# Single Changes in a Nanobody Against an ABM Domain-Containing Protein

The target is an ABM domain-containing protein from Bacillales, and the binder is a nanobody.

Target sequence: MKNEQYVMELVLFKLKEGTDKDSFHKAAAELSDALQTQLPGFKERQLLHTSDETQWTDIVYWSDMQMAVAAMEKLKSVPAFQTFASMIDSKDIHLLHLIPVNLET
Starting nanobody, the first baseline: QVQLQESGGGLVQPGGSLRLSCIASGRTSLVNLYGWFRQVPGKERTFVSGIERENGSTYYVNSVKGRFTISRDRAKNTVYLQMNSLKPEDTAVYYCAALIAYLGLSYWGQGTQVTVSS

Predicted complex (target, then binder):
């Protein structure tokens, strides 16, 4: 049965103080490669930041909620994820799973 | 650290109902998603239902949609799974889980057995 919608996973976070941005970009790219090759249901990812680079948003599109939740557990053992996550300030992580609204015209 | 304690499992006839409870304690403000998972002997745990801590959005695997309802009492910090119209294939150990995004942290209860048998 084909789902007519996707799930958008939106994660708001900050980097640990003093994080090297080039190292973070490299870790983020390696995580994207792992998502593409290892995580069922992965569709697309956008990593964004505010102009002052103090607030970051990771947007990941999944085929459905089961895949998004399963990915959270599987990523624990993925080295690229471990590296990426090690640079994130744990005190202020916000997660939303969002469902698209059909805005027909 | 989050501690989870499940209760409410048991033996029930097909078509019956059970309500599972999961009391969460500790640093629960960091939890992003509470979930119920189930495991049949010899198989991996599988997702059943989830509820987001901040916004209360709920999710269900297709096989339980319309029969199971997840809910949360914020004052008691308790997550419930109301299971109606139970079938033999729902027989499993049910685990409550608390998931924290991007920290690689998941916390699990000890599990509660649900057995659906005539």
């Amino acid at each position: 049965m084909k789902n007519e919608q996707y799930v958008m996973e939106l994660v708001l976070f900050k980097l640990k103080e003093g994080t090297d941005k080039d190292s973070f970009h490299k870790a983020a790219a390696e995580l994207s490669d792992a998502l593409q090759t290892q995580l069922p249901g992965f569709k697309e990812r956008q990593l964004l930041h505010t102009s002052d680079e103090t607030q970051w948003t990771d947007i990941v599109y999944w085929s459905d909620m089961q895949m998004a939740v399963a990915a959270m557990e599987k990523l624990k053992s993925v080295p690229a994820f471990q590296t990426f996550a090690s640079m994130i300030d744990s005190k202020d992580i916000h997660l939303l799973h969002l469902i698209p609204v059909n805005l027909e015209t | 650290q989050v501690q989870l304690q499940e209760s409410g499992g048991g033996l029930v006839q097909p078509g019956g109902s059970l309500r599972l409870s999961c009391i969460a304690s500790g640093r629960t403000s960091l939890v992003n998603l509470y979930g119920w998972f189930r495991q049949v002997p010899g198989k991996e745990r599988t997702f059943v239902s989830g509820i987001e801590r901040e916004n209360g959005s709920t999710y269900y695997v297709n096989s339980v949609k319309g029969r199971f309802t997840i809910s949360r009492d914020r004052a008691k910090n308790t997550v419930y799974l109301q299971m109606n119209s139970l079938k033999p294939e729902d027989t499993a150990v049910y685990y409550c889980a608390a998931l924290i995004a991007y920290l690689g942290l998941s916390y699990w209860g000890q599990g509660t057995q649900v057995t659906v048998s005539s």

Every structure here is predicted, and every verdict on binding is computed from those modelled interfaces, not measured. Residues are numbered sequentially along each chain.

Variant 1. The change is N32S, in CDR1 of the nanobody. In the baseline, Asn32 rests against the target's Leu95, a residue in one of its strands. Serine keeps a polar group at this position but is shorter. The variant underperforms the baseline in silico, so Asn32 stays. The model does not place the serine variant with confidence, so no new contacts can be read from it. One plausible reason is size: serine has less side chain to lay against Leu95.

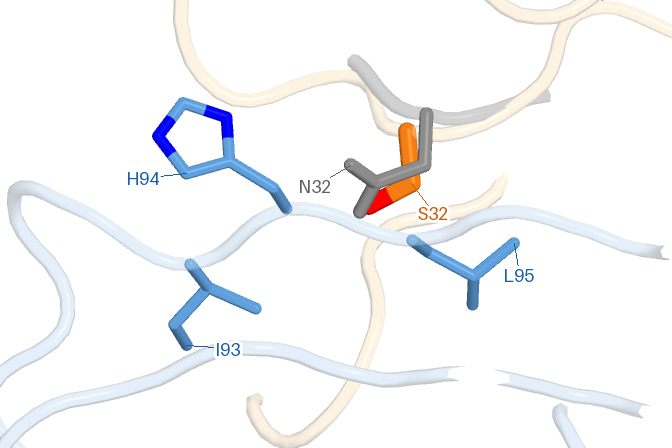
Close-up of N32S, with the old side chain in gray, the new one in orange and the target's Ile93, His94 and Leu95 in blue. Dashes in these pictures mark polar contacts in a single prediction; the text follows the consensus of the predictions, so the two can differ.

Variant 2. The change is G104D, in CDR3. Gly104 has no side chain, and in the baseline it only grazes the target's Lys76 and Phe81, both on helices. Aspartate brings in a negative charge. Computed binding goes down, and Gly104 is kept. The predicted placement is again too uncertain to show what Asp104 does. Lys76 is positively charged and might have been expected to welcome an acid, so simple charge matching does not explain the result.

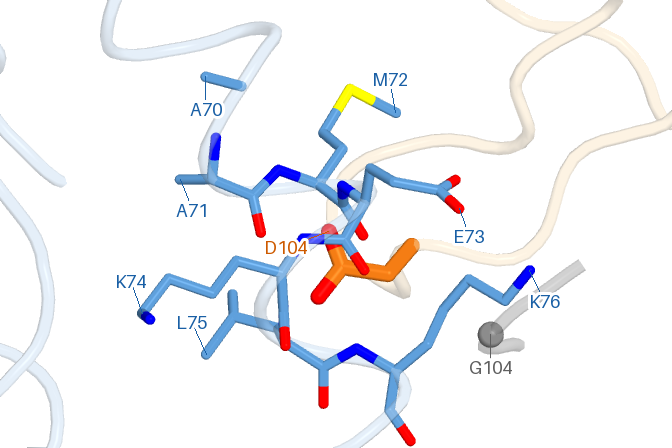
Close-up of G104D laid onto the earlier design's pose, near the target helix from Ala70 to Lys76.

Variant 3. The change is E52V, in CDR2. In the baseline, Glu52 hydrogen-bonds to the target's His97, reaching both its side chain and its backbone. Valine is smaller, uncharged and nonpolar. This variant underperforms in silico, and the baseline keeps Glu52. No trustworthy set of contacts emerges for Val52. The likely cost is polarity, since a valine side chain cannot form hydrogen bonds of the kind Glu52 makes.

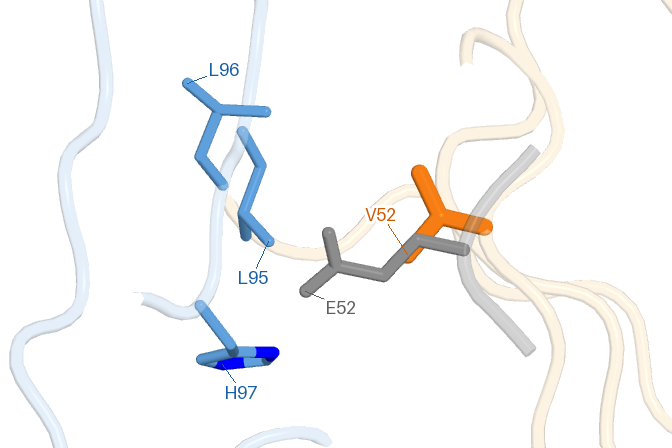
Close-up of E52V beside the target's Leu95, Leu96 and His97.

Variant 4. The change is L99Q, in CDR3. Leu99 sits against Met72, a nonpolar residue on a target helix. Glutamine is of roughly similar size but polar. Computed binding goes down, and Leu99 remains in the baseline. The model gives no dependable position for Gln99. A reasonable inference is that a polar side chain is a poor partner for the greasy surface of Met72.

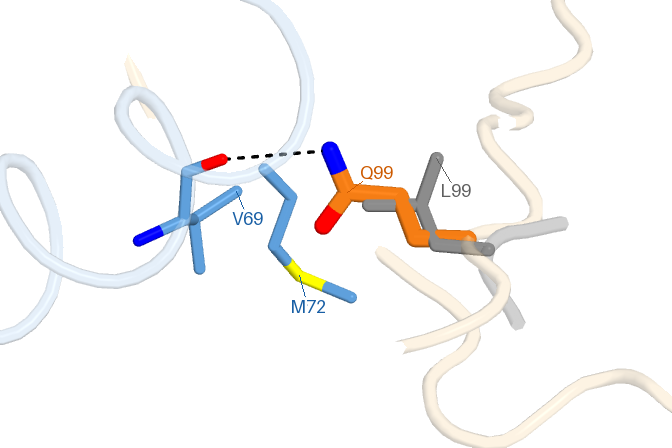
Close-up of L99Q beside the target's Val69 and Met72.

Variant 5. The change is E52N, at the CDR2 position already tried as valine. Glu52 still makes its hydrogen bonds to His97 in the baseline. Asparagine is shorter and carries no charge, but it stays polar. This variant outperforms the baseline in silico by a wide margin, and Asn52 is carried forward. Its side chain now hydrogen-bonds to the backbone of the target's Leu95. Elsewhere, Asn32 gains a side-chain hydrogen bond to the backbone of Ile93, and the backbone of Phe47 gains one to Gln66. The position seems to suit a short, neutral, polar side chain, though the gains elsewhere may share in the effect.

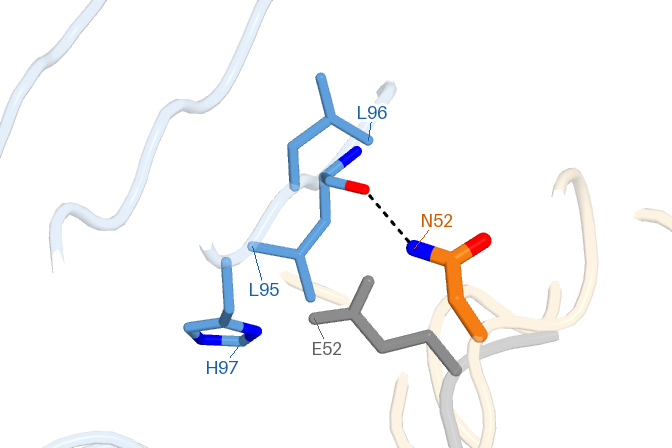
Close-up of E52N beside the target's Leu95, Leu96 and His97.

Variant 6. The change is I100K, in CDR3. In the baseline, Ile100 lies at the margin of the interface, making only slight contact with the target's Met72. Lysine replaces a nonpolar side chain with a long, positively charged one. Computed binding goes down sharply, so Ile100 stays. The predicted complex is not settled enough to assign contacts to Lys100. Charge is a plausible culprit, because the nearby target helix already carries Lys74 and Lys76.

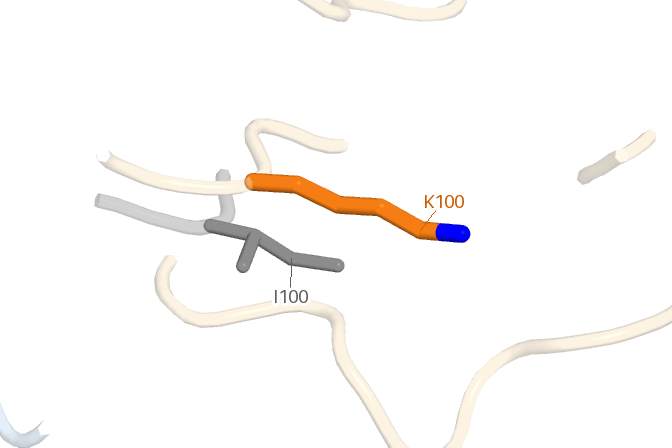
Close-up of I100K, with no target residue close enough to be drawn.

Variant 7. The change is G104P, returning to the CDR3 position tried earlier as aspartate. Gly104 still brushes lightly against Lys76 and Phe81. Proline adds a compact, nonpolar side chain. The variant outperforms the baseline in silico, and Pro104 joins Asn52 in the new baseline. Its own contacts are as light as before, with the same two residues. Meanwhile Tyr102 no longer lies against Asp58, and Leu103 loses its contact with Ser90. The contact list therefore does not account for the gain, although some added nonpolar surface near Phe81 may help.

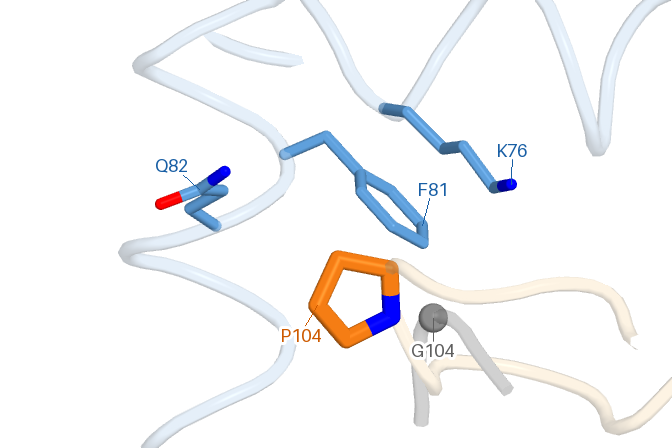
Close-up of G104P beside the target's Lys76, Phe81 and Gln82.

Variant 8. The change is L103Q, next door in CDR3. In the current baseline, Leu103 makes only marginal contact with the target's Phe81. Glutamine swaps a nonpolar side chain for a polar one. Computed binding goes up, and Gln103 is carried forward alongside Asn52 and Pro104. The residue now lies against Ser90 and Ile93 in the target's loops, and its backbone hydrogen-bonds to Lys76. Nearby, Ala101 contacts Leu95, Tyr102 recovers its contact with Asp58, and Ser106 settles against Lys76. A polar side chain may be better suited to this mixed, loop-lined patch than leucine is.

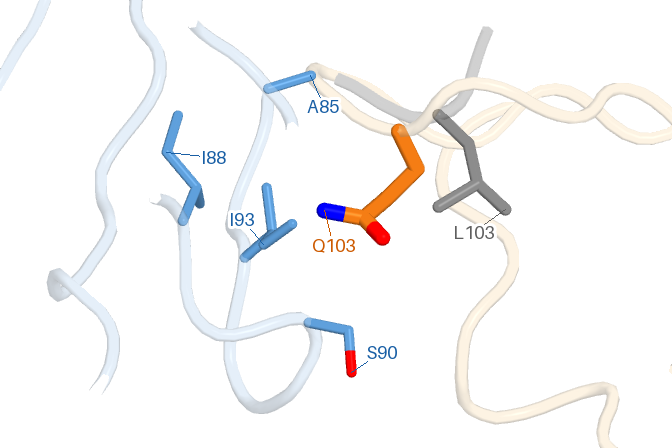
Close-up of L103Q beside the target's Ala85, Ile88, Ser90 and Ile93.

Variant 9. The change is Y102A, in the middle of CDR3. Tyr102 nestles among the target's Val11, Phe13, Asp58, Phe84 and Ile88, and also hydrogen-bonds to Asp58. Alanine removes both the aromatic ring and the hydroxyl group. The variant falls far behind the baseline in silico, and Tyr102 is retained. Ala102 has only a faint contact with Ser90, and the nanobody is predicted to sit on the target in a different way. Losing a large aromatic side chain that fills a mostly nonpolar pocket is the probable cause.

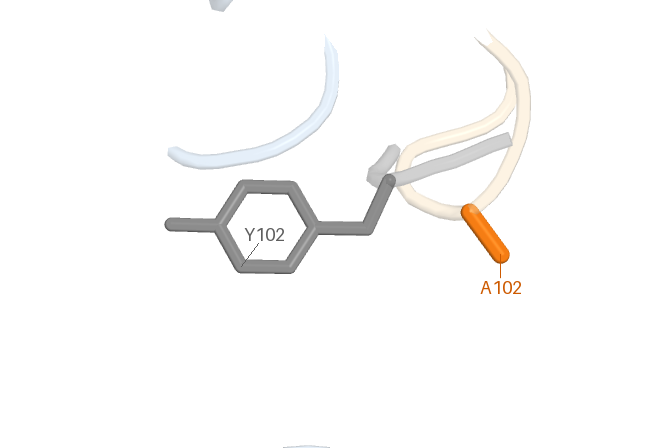
Close-up of Y102A with the old binder laid onto the new pose, where no target residue is close enough to be drawn.

Variant 10. The change is P104Q, testing a longer polar side chain in CDR3. Pro104 touches the target's Lys76 only lightly in this baseline. Computed binding goes down, and Pro104 stays. That happens even though Gln104 lies against Lys76, Phe81 and Gln82, and Tyr102 adds contacts with Phe81 and Ile93. On the other side of the ledger, Ala101 leaves Leu95, Tyr102 leaves Asp58, and the backbone hydrogen bond from Gln103 to Lys76 disappears. The new local contacts may simply not repay those losses.

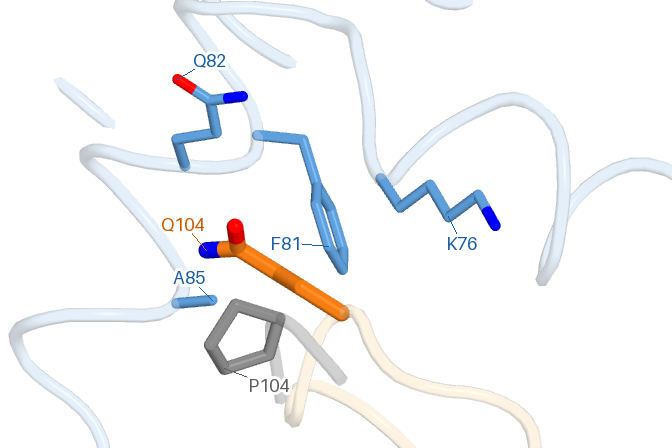
Close-up of P104Q beside the target's Lys76, Phe81, Gln82 and Ala85.

Variant 11. The change is E54R, in CDR2. Glu54 hydrogen-bonds to the target's His94. Arginine reverses the charge and is longer. The variant underperforms in silico, so the baseline keeps Glu54. Arg54 does find partners, forming a salt bridge with Asp92 and lying against His94, while Ser106 loses its contact with Lys76. These contacts do not explain the drop. The result is a reminder that a new salt bridge does not guarantee better predicted binding.

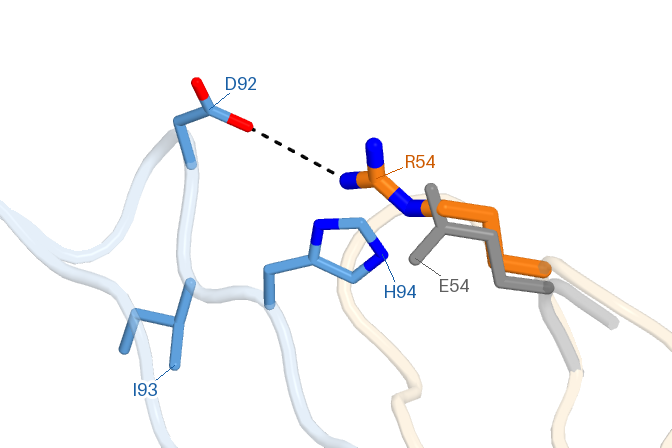
Close-up of E54R beside the target's Asp92, Ile93 and His94.

Variant 12. The change is S106N, near the end of CDR3. Ser106 hydrogen-bonds to the target's Glu73 and Lys76 and also rests against Lys76. Asparagine is a little larger and still polar. This variant outperforms the baseline in silico, and Asn106 is carried forward with Asn52, Gln103 and Pro104. Its side chain hydrogen-bonds to Glu73 and to the backbone of Met72, and it still rests against Lys76. The backbone of Ile100 gains a hydrogen bond to Lys76, and the side chain of Gln103 gains one to the backbone of Ile88, while Ala101 loses Leu95. The extra reach of a neutral amide is a likely advantage here.

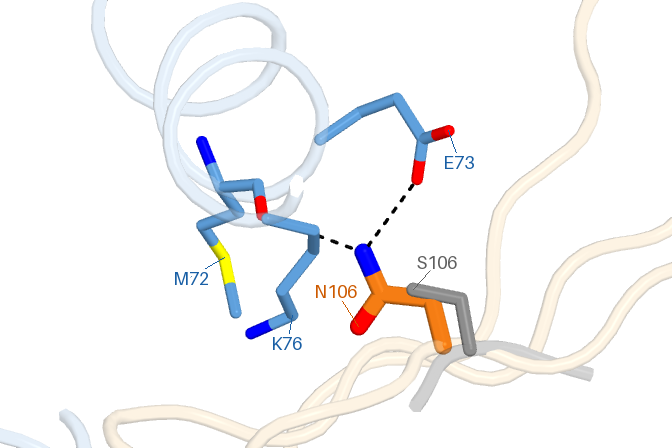
Close-up of S106N beside the target's Met72, Glu73 and Lys76.

Variant 13. The change is N32R, back in CDR1. Asn32 now hydrogen-bonds to the backbone of the target's Ile93 and lies against Leu95. Arginine is much larger and positively charged. Computed binding goes down sharply, and Asn32 stays. Strikingly, Arg32 is modelled with the same two contacts, and the only listed loss is the hydrogen bond from Tyr59 to the backbone of His97. The contacts hardly account for so large a drop, though the added bulk or charge may be poorly tolerated.

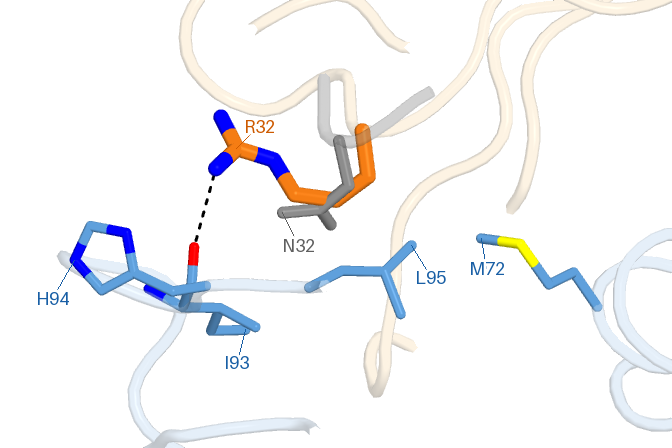
Close-up of N32R beside the target's Met72, Ile93, His94 and Leu95.

Variant 14. The change is I100T, at the CDR3 position tried earlier as lysine. In the baseline, Ile100 bonds to the target's Lys76 through its backbone. Threonine is smaller and polar but uncharged. Computed binding is essentially unchanged, so the baseline keeps Ile100. Thr100 preserves the backbone hydrogen bond and adds one from its side chain to Lys76, while Gln103 loses its bond to the backbone of Ile88. One gain and one loss may roughly cancel.

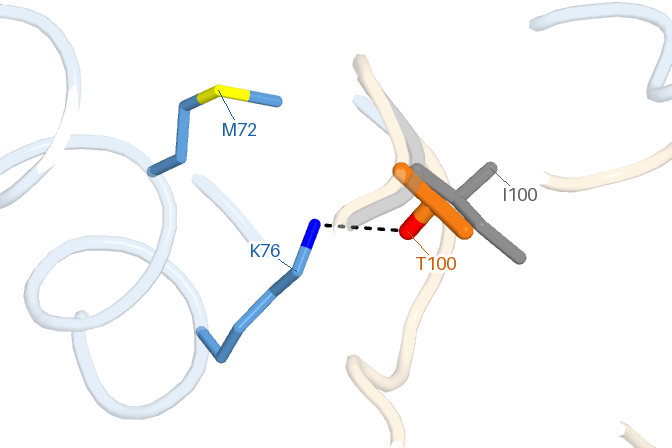
Close-up of I100T beside the target's Met72 and Lys76.

Variant 15. The change is N52P, in CDR2. Asn52 hydrogen-bonds to the backbone of the target's Leu95. Proline is nonpolar. The variant underperforms the baseline in silico, and Asn52 is kept. Pro52 holds no stable contact with the target, and the disturbance spreads: Phe37 leaves Val69, Glu54 loses its hydrogen bond to His94, and Tyr59 loses its bond to the backbone of His97. As with valine here, the missing polar side chain is the likely reason.

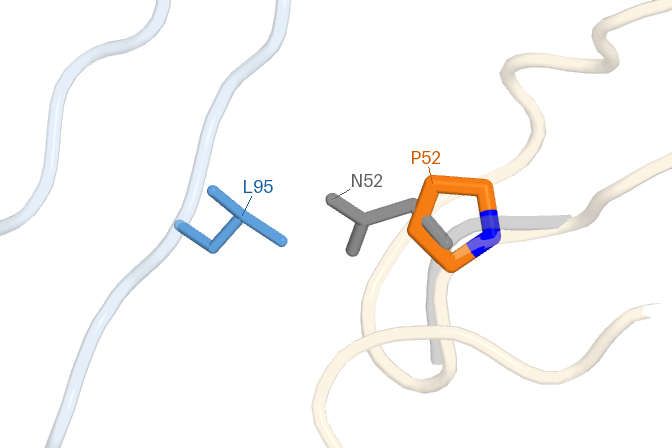
Close-up of N52P beside the target's Leu95.

Variant 16. The change is P104N, in CDR3. Pro104 now makes a backbone hydrogen bond to the target's Gln82. Asparagine is similar in size but polar. Computed binding goes down sharply, and Pro104 remains. The nanobody is predicted to adopt a different pose, in which the backbone of Asn104 bonds to Ser90 and the residue leans on Lys91. Polarity may again be a poor fit at this position, but the altered pose makes a purely local explanation uncertain.

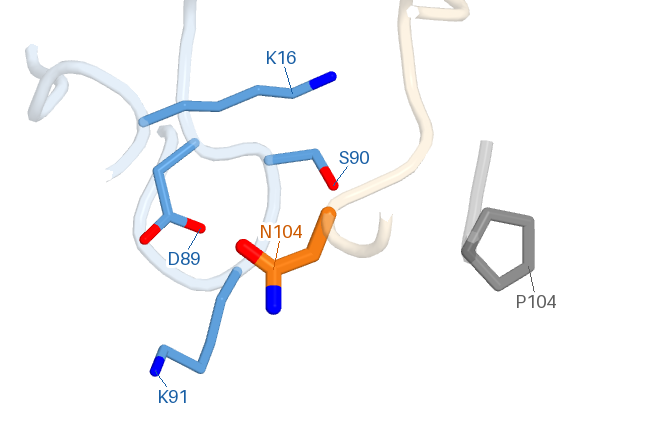
Close-up of P104N with the old binder laid onto the new pose, beside the target's Lys16, Asp89, Ser90 and Lys91.

Variant 17. The change is L99V, in CDR3. Leu99 rests against the target's Met72. Valine is also nonpolar, but smaller. The variant underperforms by a large margin in silico, so Leu99 stays. Val99 still touches Met72, yet its surroundings shift: Leu33 and Phe37 leave Val69, and Phe47 leaves Gln66. In exchange, Phe37 meets Glu73, Pro104 meets Ala85, and Asn106 hydrogen-bonds to Lys76. The smaller side chain probably fills this nonpolar area less well.

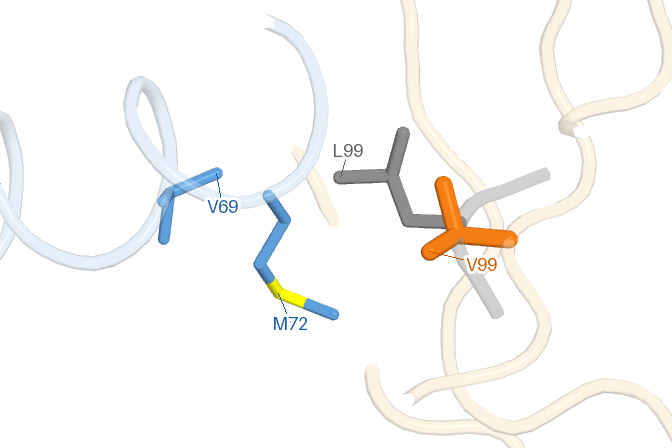
Close-up of L99V beside the target's Val69 and Met72.

Variant 18. The change is N106K, in CDR3. Asn106 hydrogen-bonds to the target's Glu73 and to the backbone of Met72, and lies against Lys76. Lysine is longer and positively charged. Computed binding goes down sharply, and Asn106 is retained. Lys106 keeps no lasting contact, and the predicted pose shifts. Leu33 leaves Val69, Val61 leaves Gln66, and the backbone of Ile100 loses its bond to Lys76. Repulsion between like charges at Lys76 is a plausible cause.

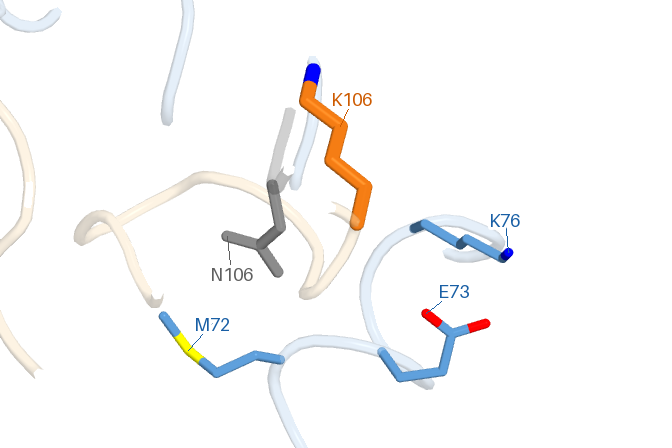
Close-up of N106K beside the target's Met72, Glu73 and Lys76.

The overall best design is therefore the baseline that carries E52N, G104P, L103Q and S106N. Its computed binding is far better than that of the starting nanobody, and its interface is predicted with confidence.

Final nanobody: QVQLQESGGGLVQPGGSLRLSCIASGRTSLVNLYGWFRQVPGKERTFVSGINRENGSTYYVNSVKGRFTISRDRAKNTVYLQMNSLKPEDTAVYYCAALIAYQPLNYWGQGTQVTVSS

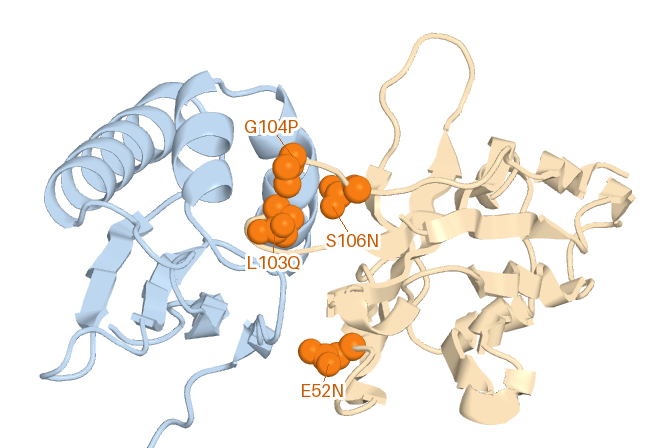
The whole final complex, with the target in pale blue, the nanobody in pale orange and the changed side chains as orange spheres.

What this target wants, as far as the predictions go, is a nonpolar and aromatic core surrounded by well-placed neutral polar groups. Tyr102 appears central: it fills the pocket formed by Val11, Phe13, Asp58, Phe84 and Ile88, and alanine there is strongly disfavored. Leu99 should stay large and nonpolar against Met72, since both a polar replacement and a smaller one do worse. Leu33, Phe37 and Phe47 extend this nonpolar contact around Val69, though none of them is tested directly.

At the edges, the predictions favor asparagine at position 52, where glutamate, valine and proline all fare worse, and at position 106, where it outperforms serine and lysine. Asn32 is also preferred over serine and arginine, although the contacts explain the arginine result poorly. Glutamine at 103 beats leucine, the only alternative compared. Proline is the favored residue at 104, ahead of glycine and of every polar side chain tried there, for reasons the contacts leave partly open. Position 100 is more tolerant, accepting isoleucine or threonine but not lysine.

The clearest thing to avoid is added positive charge: lysine at 100 or 106 and arginine at 32 or 54 all lower computed binding, and the first two lie near the target's own Lys76. The other caution is against counting contacts. Gln104 and Arg54 both gain partners and still do worse, so a new contact is best judged by what happens to the rest of the interface.